Swapping residues in a nanobody against ClpS

The target is the ATP-dependent Clp protease adapter protein ClpS: MGLMNSATLPRADEDVDTRRAPETPWQTVVWNDPVNLMSYVTHVFRTYFGFSAQRAESLMLAVHHEGHAVVAEGAREQMELHVHAMHDYGLSATVRKAPE

The starting nanobody, numbered sequentially along its chain: QVQLQESGGGLVQAGGSLRLSCAASGNISSDDIMGWYRQAPGKEREFVAGINWRGITIYADSVKGRFTISRDNAKNTVYLQMNSLKPEDTAVYYCAVFERRPDGIGPAASYWGQGTQVTVSS

The two are predicted to dock like this:
Amino acid sequence: MGLMNSATLPRADEDVDTRRAPETPWQTVVWNDPVNLMSYVTHVFRTYFGFSAQRAESLMLAVHHEGHAVVAEGAREQMELHVHAMHDYGLSATVRKAPE
Amino acid sequence: QVQLQESGGGLVQAGGSLRLSCAASGNISSDDIMGWYRQAPGKEREFVAGINWRGITIYADSVKGRFTISRDNAKNTVYLQMNSLKPEDTAVYYCAVFERRPDGIGPAASYWGQGTQVTVSS
Repeated sequence: MGLMNSATLPRADEDVDTRRAPETPWQTVVWNDPVNLMSYVTHVFRTYFGFSAQRAESLMLAVHHEGHAVVAEGAREQMELHVHAMHDYGLSATVRKAPE
Repeated sequence: QVQLQESGGGLVQAGGSLRLSCAASGNISSDDIMGWYRQAPGKEREFVAGINWRGITIYADSVKGRFTISRDNAKNTVYLQMNSLKPEDTAVYYCAVFERRPDGIGPAASYWGQGTQVTVSS
């Protein structure tokens, strides 16, 4: 039993508040791997995330030259969804907590 | 502001089927991403299925080929058809909607339903 003020509903995990605050951002990180062509990676970024050609290419170049790129940030569960999608496209991806 | 209500849960024997629905009220963008998550007793909430604004569907490996996610934008509703249910599918199932960011980065709201219990008996 937690303390509640008069304007506060019960804790979010008790079916009262349907919104979760976006204050603990997580990231989807795509990693370079030897299997995938640069043009294929760009295509996936455009197709799945809907990025512009310029942004997709910039992120792909980061994957290729820096070994990884952060392609999305937000709730952990949404980042996990993105990781599953990247794996379906044959890309290497993980979820991590955003650095402070 | 979005409010989500799941329905369609219940008790079913292994091998059976259930269809979950999640009705959204309030302002849902057609660009938002919708998904289903589940939480079994003593476990962390885990991803089950998602569908993005382009209709691309994503599934956890444990449910591929058995579960199907779909959305009806006219009714602001997402569905999860669950076939060939197993006892390990027993959990509270939660509907989620995630605000889309055009660049994929930055603060974004997530909205959650209250959950519906699915129990699969052997």

Every complex described here is modeled, and every binding outcome is a prediction from those models rather than a measurement.

1. The first mutant carries G106->V in CDR3, where the glycine only grazes the target's E73. Predicted affinity falls sharply, so the starting design remains the running best. No reliable pose emerges for the mutant. The loop may need glycine's flexibility here, or lack room for a branched side chain.

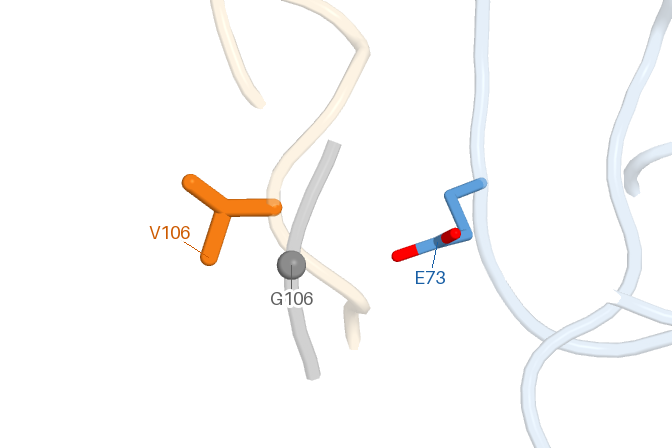
G106->V beside target E73, with the old residue in gray, the new one in orange and the target's residues in blue. Each close-up shows one of several predicted models, with close polar atoms joined by dashes; the text counts only contacts that most of the models share.

2. A109->L enlarges a CDR3 alanine that lightly touches target R19. The mutant outperforms the start by a wide margin in silico and becomes the running best. The leucine itself only brushes target Q78, but elsewhere binder F98 now packs on target L81, binder D103 hydrogen-bonds to target S52, and binder P107 meets target P25. The benefit is probably indirect, with leucine settling the loop into a better shape.

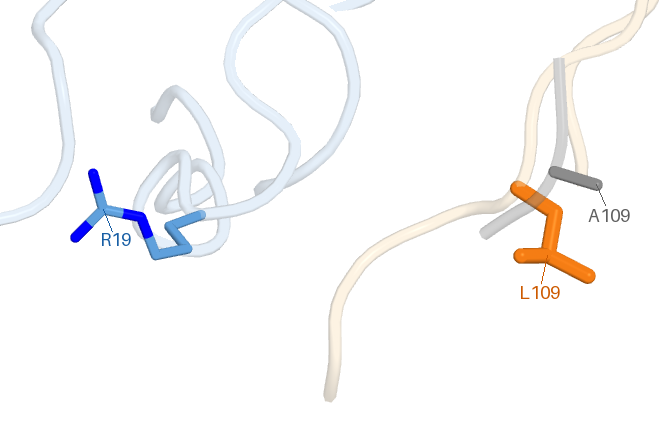
A109->L, shown with target R19.

3. I33->V trims a CDR1 side chain that rests on target L81. The swap is computed to be strongly unfavorable and is dropped. Valine still reaches L81, and binder R45 gains a salt bridge to target E77. However, binder F98 leaves L81, and binder R100 loses its hydrogen bond to the backbone of target F49. Isoleucine's extra carbon may help support the neighboring CDR3.

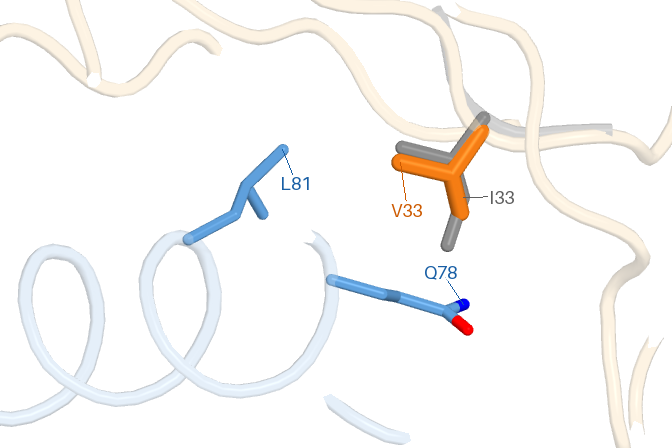
I33->V with target Q78 and L81, the old binder laid onto the new pose.

4. In I56->L/L109->M, the CDR2 isoleucine packs on target Y48, while the CDR3 leucine skims target Q78. The pair comes out behind in the prediction and is not kept. L56 still meets Y48, but M109 has no lasting contact. Binder N52 and R100 lose their hydrogen bonds to the backbone of target Y48 and F49. Both swaps preserve hydrophobicity, so shape likely matters, though neither can be blamed alone.

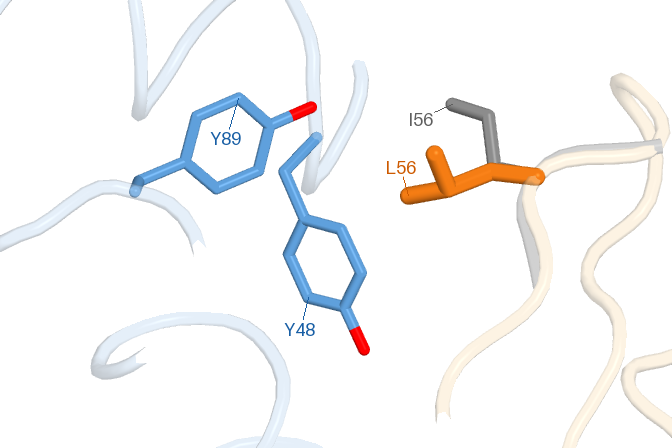
I56->L with target Y48 and Y89, the old binder laid onto the new pose.

5. I58->H/P107->H replaces a CDR2 isoleucine lying against target H84 and A85, and a CDR3 proline lying against target P25 and E73. This mutant underperforms badly in silico and is discarded. Its placement on the target is uncertain. A polar ring could fit poorly at either site, and removing proline could also loosen the loop.

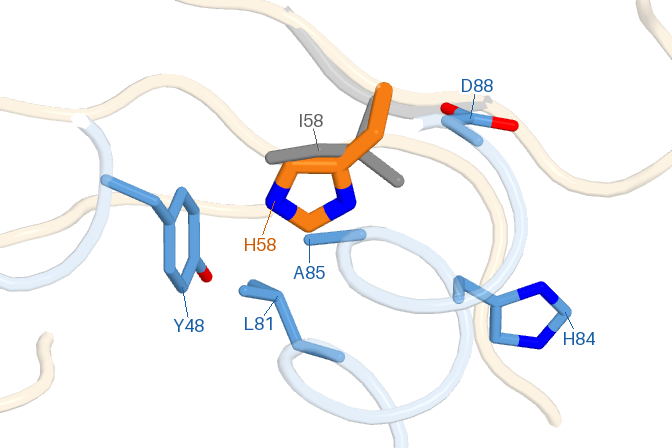
I58->H among target Y48, L81, H84, A85 and D88, the mutant laid onto the earlier pose.

6. I58->G removes the side chain that meets target H84 and A85. The swap is predicted to be very damaging, and the running best stands. Again there is no dependable pose. Since this swap comes alone, it suggests that the binder needs a side chain here to sit against the target's helix.

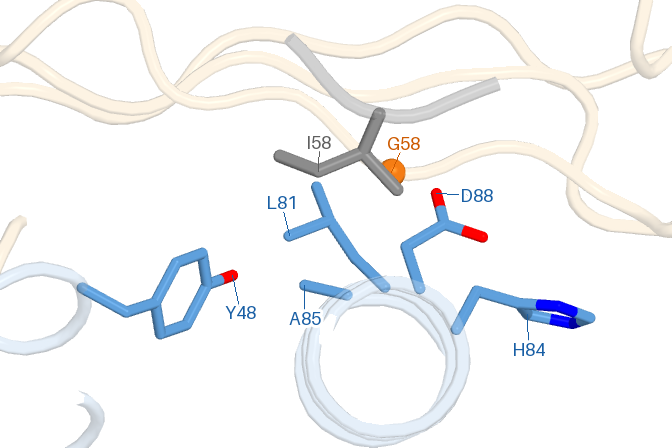
I58->G with target Y48, L81, H84, A85 and D88.

7. Y59->R/L109->H changes two residues with only light contacts: the CDR2 tyrosine with target H84 and D88, and the CDR3 leucine with target Q78. Predicted affinity drops steeply, and both swaps are left behind. The arginine forms no salt bridge with D88, and the histidine finds no steady partner. The pose shifts, and binder E99 and R100 lose hydrogen bonds to target Q78 and F49. Losing the leucine may unsettle CDR3, but the arginine could contribute too.

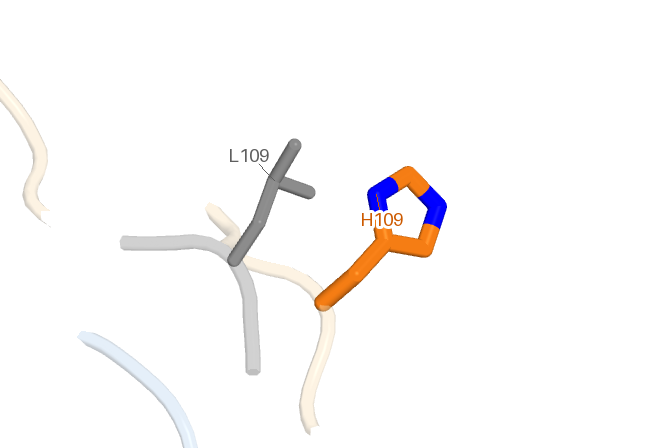
L109->H, with no target residue near enough to be drawn.

8. G106->S/P107->L alters adjacent CDR3 residues, the glycine barely reaching target E73 and the proline packing on target P25 and E73. The mutant comes out far behind in the prediction and is set aside. It yields no trustworthy pose. Glycine and proline have unusual backbone preferences, and together they may define a turn that other residues reproduce poorly.

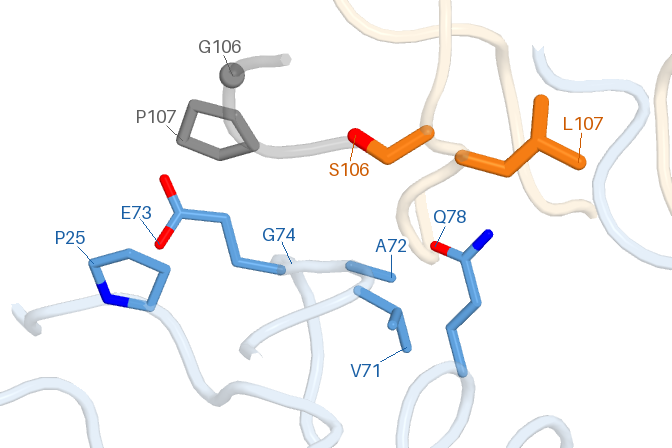
G106->S/P107->L near target P25, V71, A72, E73, G74 and Q78, the mutant laid onto the earlier pose.

9. D103->T replaces a CDR3 aspartate that hydrogen-bonds to both the side chain and backbone of target S52. It also packs on target R55 and bonds to it through its own backbone. The computed effect is highly unfavorable, so aspartate stays. Threonine barely reaches R55, and binder A108 loses its backbone bond to target E73. The carboxylate appears to pin the loop in a way that a neutral hydroxyl cannot.

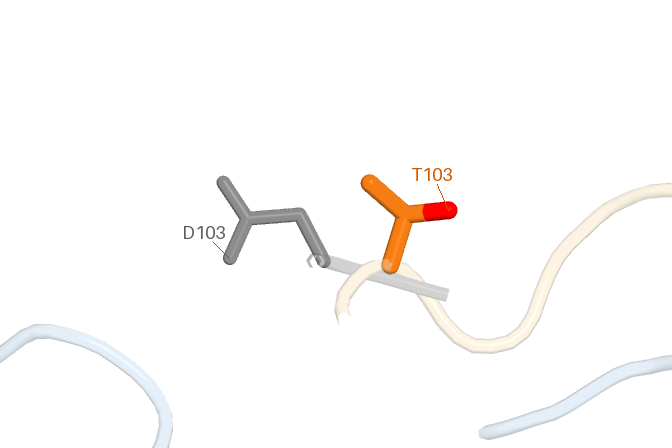
D103->T, the old binder laid onto the new pose, with no target residue near enough to be drawn.

10. I105->A shortens a CDR3 residue that just touches target R55. Predicted affinity falls, and the swap is not retained. Alanine makes no steady contact, while binder F98 and R100 let go of target L81 and F49. Even a lightly engaged side chain may help to position its loop.

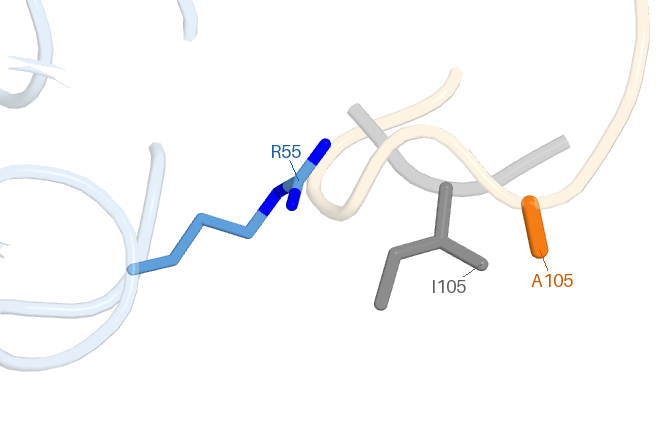
I105->A next to target R55.

11. I56->S puts a small polar residue where CDR2 packs on target Y48. In silico it greatly underperforms the running best, which is unchanged. Serine holds no contact, the pose moves, and binder N52 loses its bond to the Y48 backbone. A new salt bridge from binder R45 to target E77 does not compensate. The target's aromatic ring seems to need a nonpolar partner.

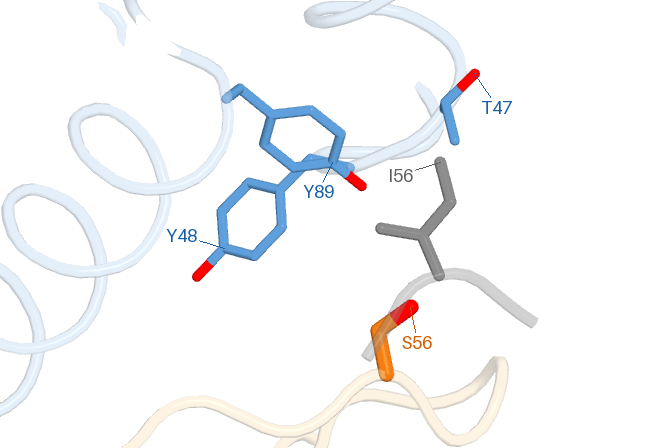
I56->S with target T47, Y48 and Y89.

12. G104->Y adds a large ring where the CDR3 glycine grazes target F51, V71 and A72. The swap is predicted to be tolerated, with about the same outcome, and is not carried forward. Tyrosine makes no stable contact. Binder I105 gains packing on target F51 and L59, while binder F98 and E99 lose contacts with target L81 and Q78. These gains and losses may roughly cancel.

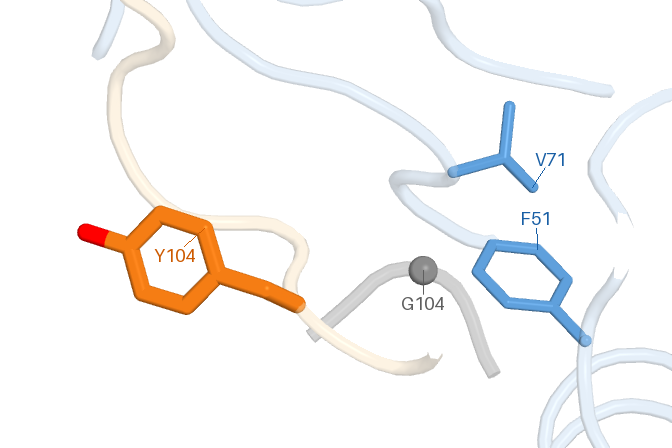
G104->Y beside target F51 and V71.

13. I58->T gives a hydroxyl to the CDR2 position that packs on target H84 and A85. The mutant comes out ahead in the prediction and takes over as the running best. Threonine keeps both contacts, packs on target L81, and hydrogen-bonds to target D88 and the H84 backbone. Branched like isoleucine, it apparently preserves the packing that glycine could not supply while satisfying nearby polar groups.

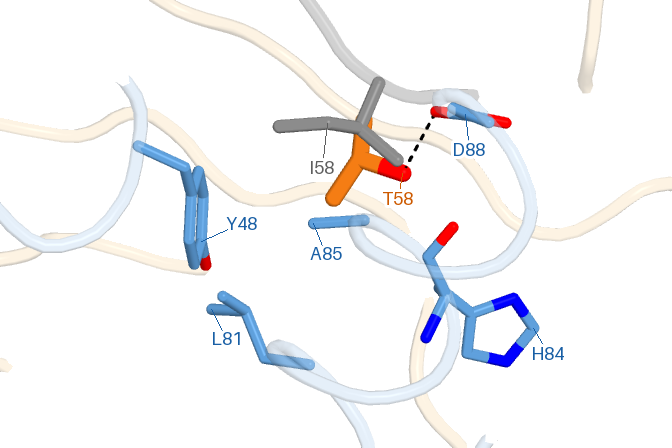
I58->T among target Y48, L81, H84, A85 and D88.

14. D103->T is now made with T58 in place, the aspartate still engaging target S52 and R55. The mutant underperforms in silico, though less severely than this swap did before, and is dropped. Threonine keeps the backbone bond to R55 but loses both bonds to S52. Their loss in both backgrounds supports a specific role for the carboxylate.

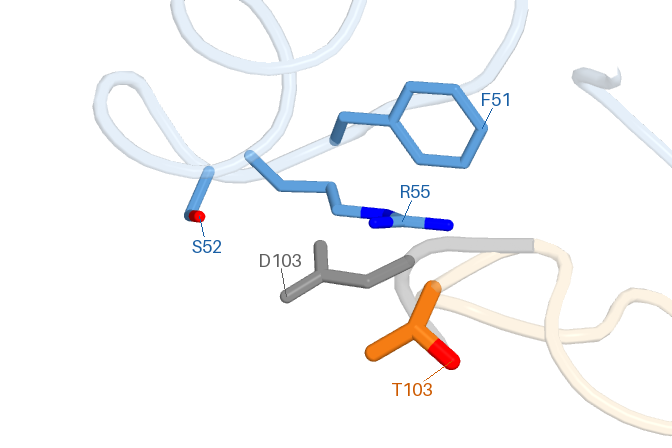
D103->T with target F51, S52 and R55.

15. N52->M replaces a CDR2 asparagine that hydrogen-bonds to the backbone of target Y48. Predicted affinity falls a long way, so asparagine is kept. Methionine packs on target Y48 and L81, and binder W53 picks up a bond to the Y48 backbone. However, binder I56, F98 and E99 lose contacts with target T47, L81 and Q78. The longer, nonpolar side chain probably disturbs a close fit around the asparagine.

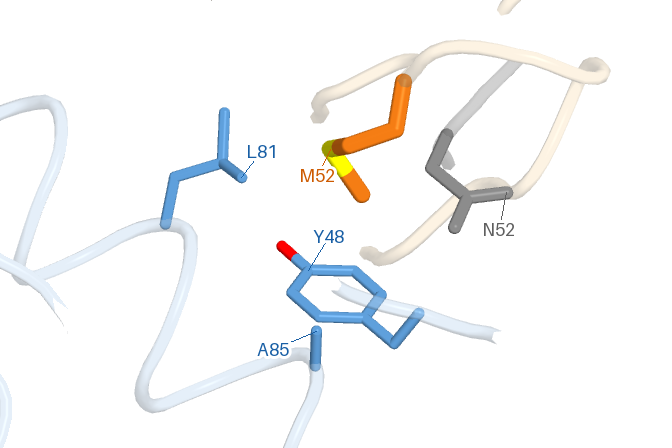
N52->M with target Y48, L81 and A85.

16. W53->G/Y111->W removes a CDR2 ring that packs on target F49 and G50, and enlarges a CDR3 ring that has no steady contact in the running best. The combination is predicted to be advantageous, and both swaps are carried forward. Neither new residue holds a contact with the target, so the contacts do not explain the gain, and neither swap can be credited alone.

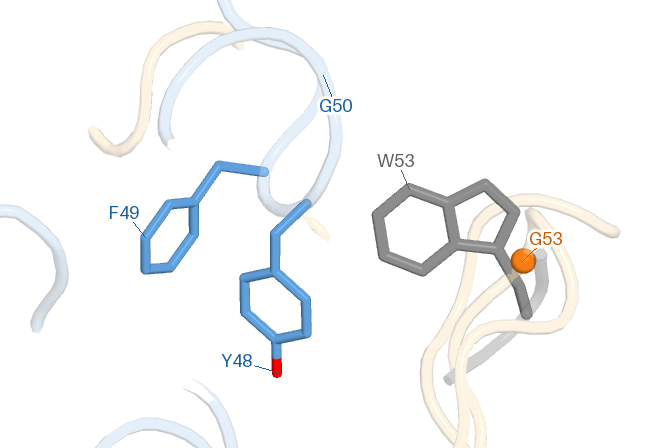
W53->G near target Y48, F49 and G50.

17. A108->V enlarges a CDR3 residue whose backbone hydrogen-bonds to the backbone of target E73. The swap is computed to be strongly unfavorable and is rejected. That bond disappears, leaving valine to brush target E73, G74 and Q78. The pose shifts, and binder E99 loses its bond to Q78. Added bulk may prevent the loop from lying properly along the target's strand.

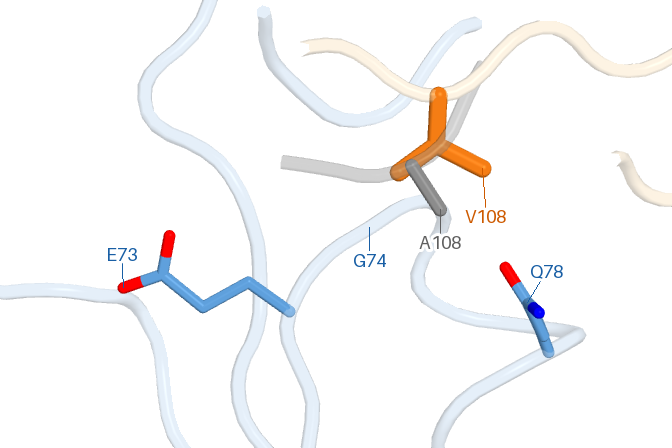
A108->V with target E73, G74 and Q78.

18. G53->W/T58->I restores two original CDR2 residues. The glycine has no steady contact, while the threonine packs on target L81, H84 and A85 and bonds to target D88. The mutant lands far behind in the prediction, and the running best holds. Tryptophan regains target F49, but isoleucine lacks the L81 contact and D88 bond, and the pose shifts. This fits the earlier advantage of threonine, although the tryptophan may share the cost.

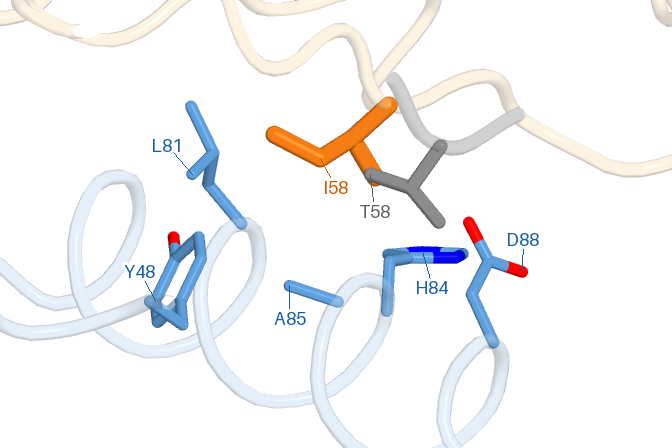
T58->I among target Y48, L81, H84, A85 and D88.

19. G104->N/A108->L changes the CDR3 glycine that skims target F51, V71 and A72, and the alanine bonded to the backbone of target E73. The pair is predicted to be very damaging and is not kept. Asparagine makes no lasting contact. Leucine retains the E73 bond and packs on target Q78, yet the pose moves. Because tyrosine is tolerated at 104 and valine is not at 108, bulk at 108 is the likelier cause, though this mutant cannot settle it.

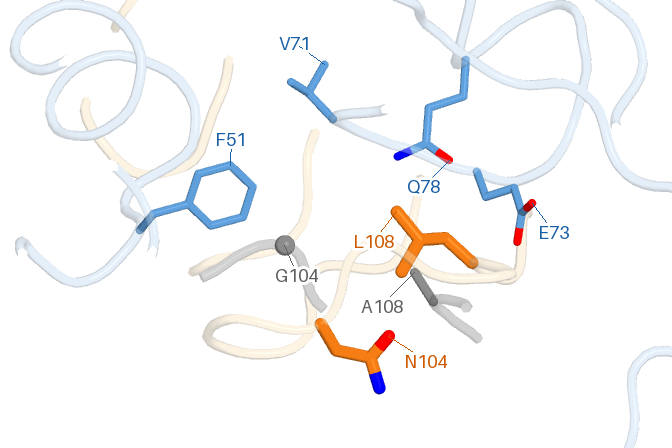
G104->N/A108->L with target F51, V71, E73 and Q78.

The best design overall is mutant 16, which carries W53->G/T58 in CDR2 and L109/W111 in CDR3, amounting to W53->G/I58->T/A109->L/Y111->W from the start. It far outperforms the starting nanobody in silico, and its interface is modeled with confidence: QVQLQESGGGLVQAGGSLRLSCAASGNISSDDIMGWYRQAPGKEREFVAGINGRGITTYADSVKGRFTISRDNAKNTVYLQMNSLKPEDTAVYYCAVFERRPDGIGPALSWWGQGTQVTVSS

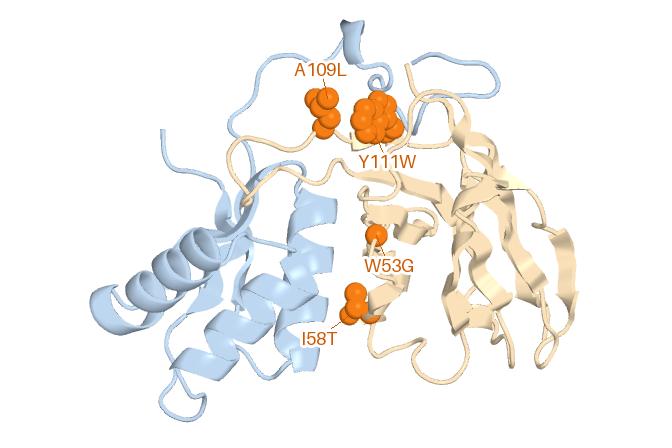
The final complex, with the target in pale blue, the binder in pale orange and the side chains that differ from the start as orange spheres.

The predictions favor a binder that covers the target's helical surface from E77 to D88 with closely fitted side chains. Binder I33 and F47 pack on target L81, while binder Y37, F98 and W112 meet target E77, and binder K64 forms a salt bridge with target D88. Of these, only I33 was varied, and valine was predicted to be a poor substitute. Binder position 58 does best with threonine, which can both pack on the helix and hydrogen-bond to D88. Around target Y48, the models prefer a nonpolar isoleucine at binder position 56 and a hydrogen-bonding asparagine at 52.

In the binder's CDR3, the predictions favor aspartate at 103 for target S52 and R55, isoleucine at 105, the glycine and proline at 106 and 107, and a small alanine at 108 beside target E73. Leucine at 109 is favored despite little direct contact, while G53 and W111 are supported only as a pair. The models argue against shrinking the nonpolar contacts, removing the polar anchors or adding bulk at 106 and 108, and an extra contact is no sure gain when its neighbors lose theirs.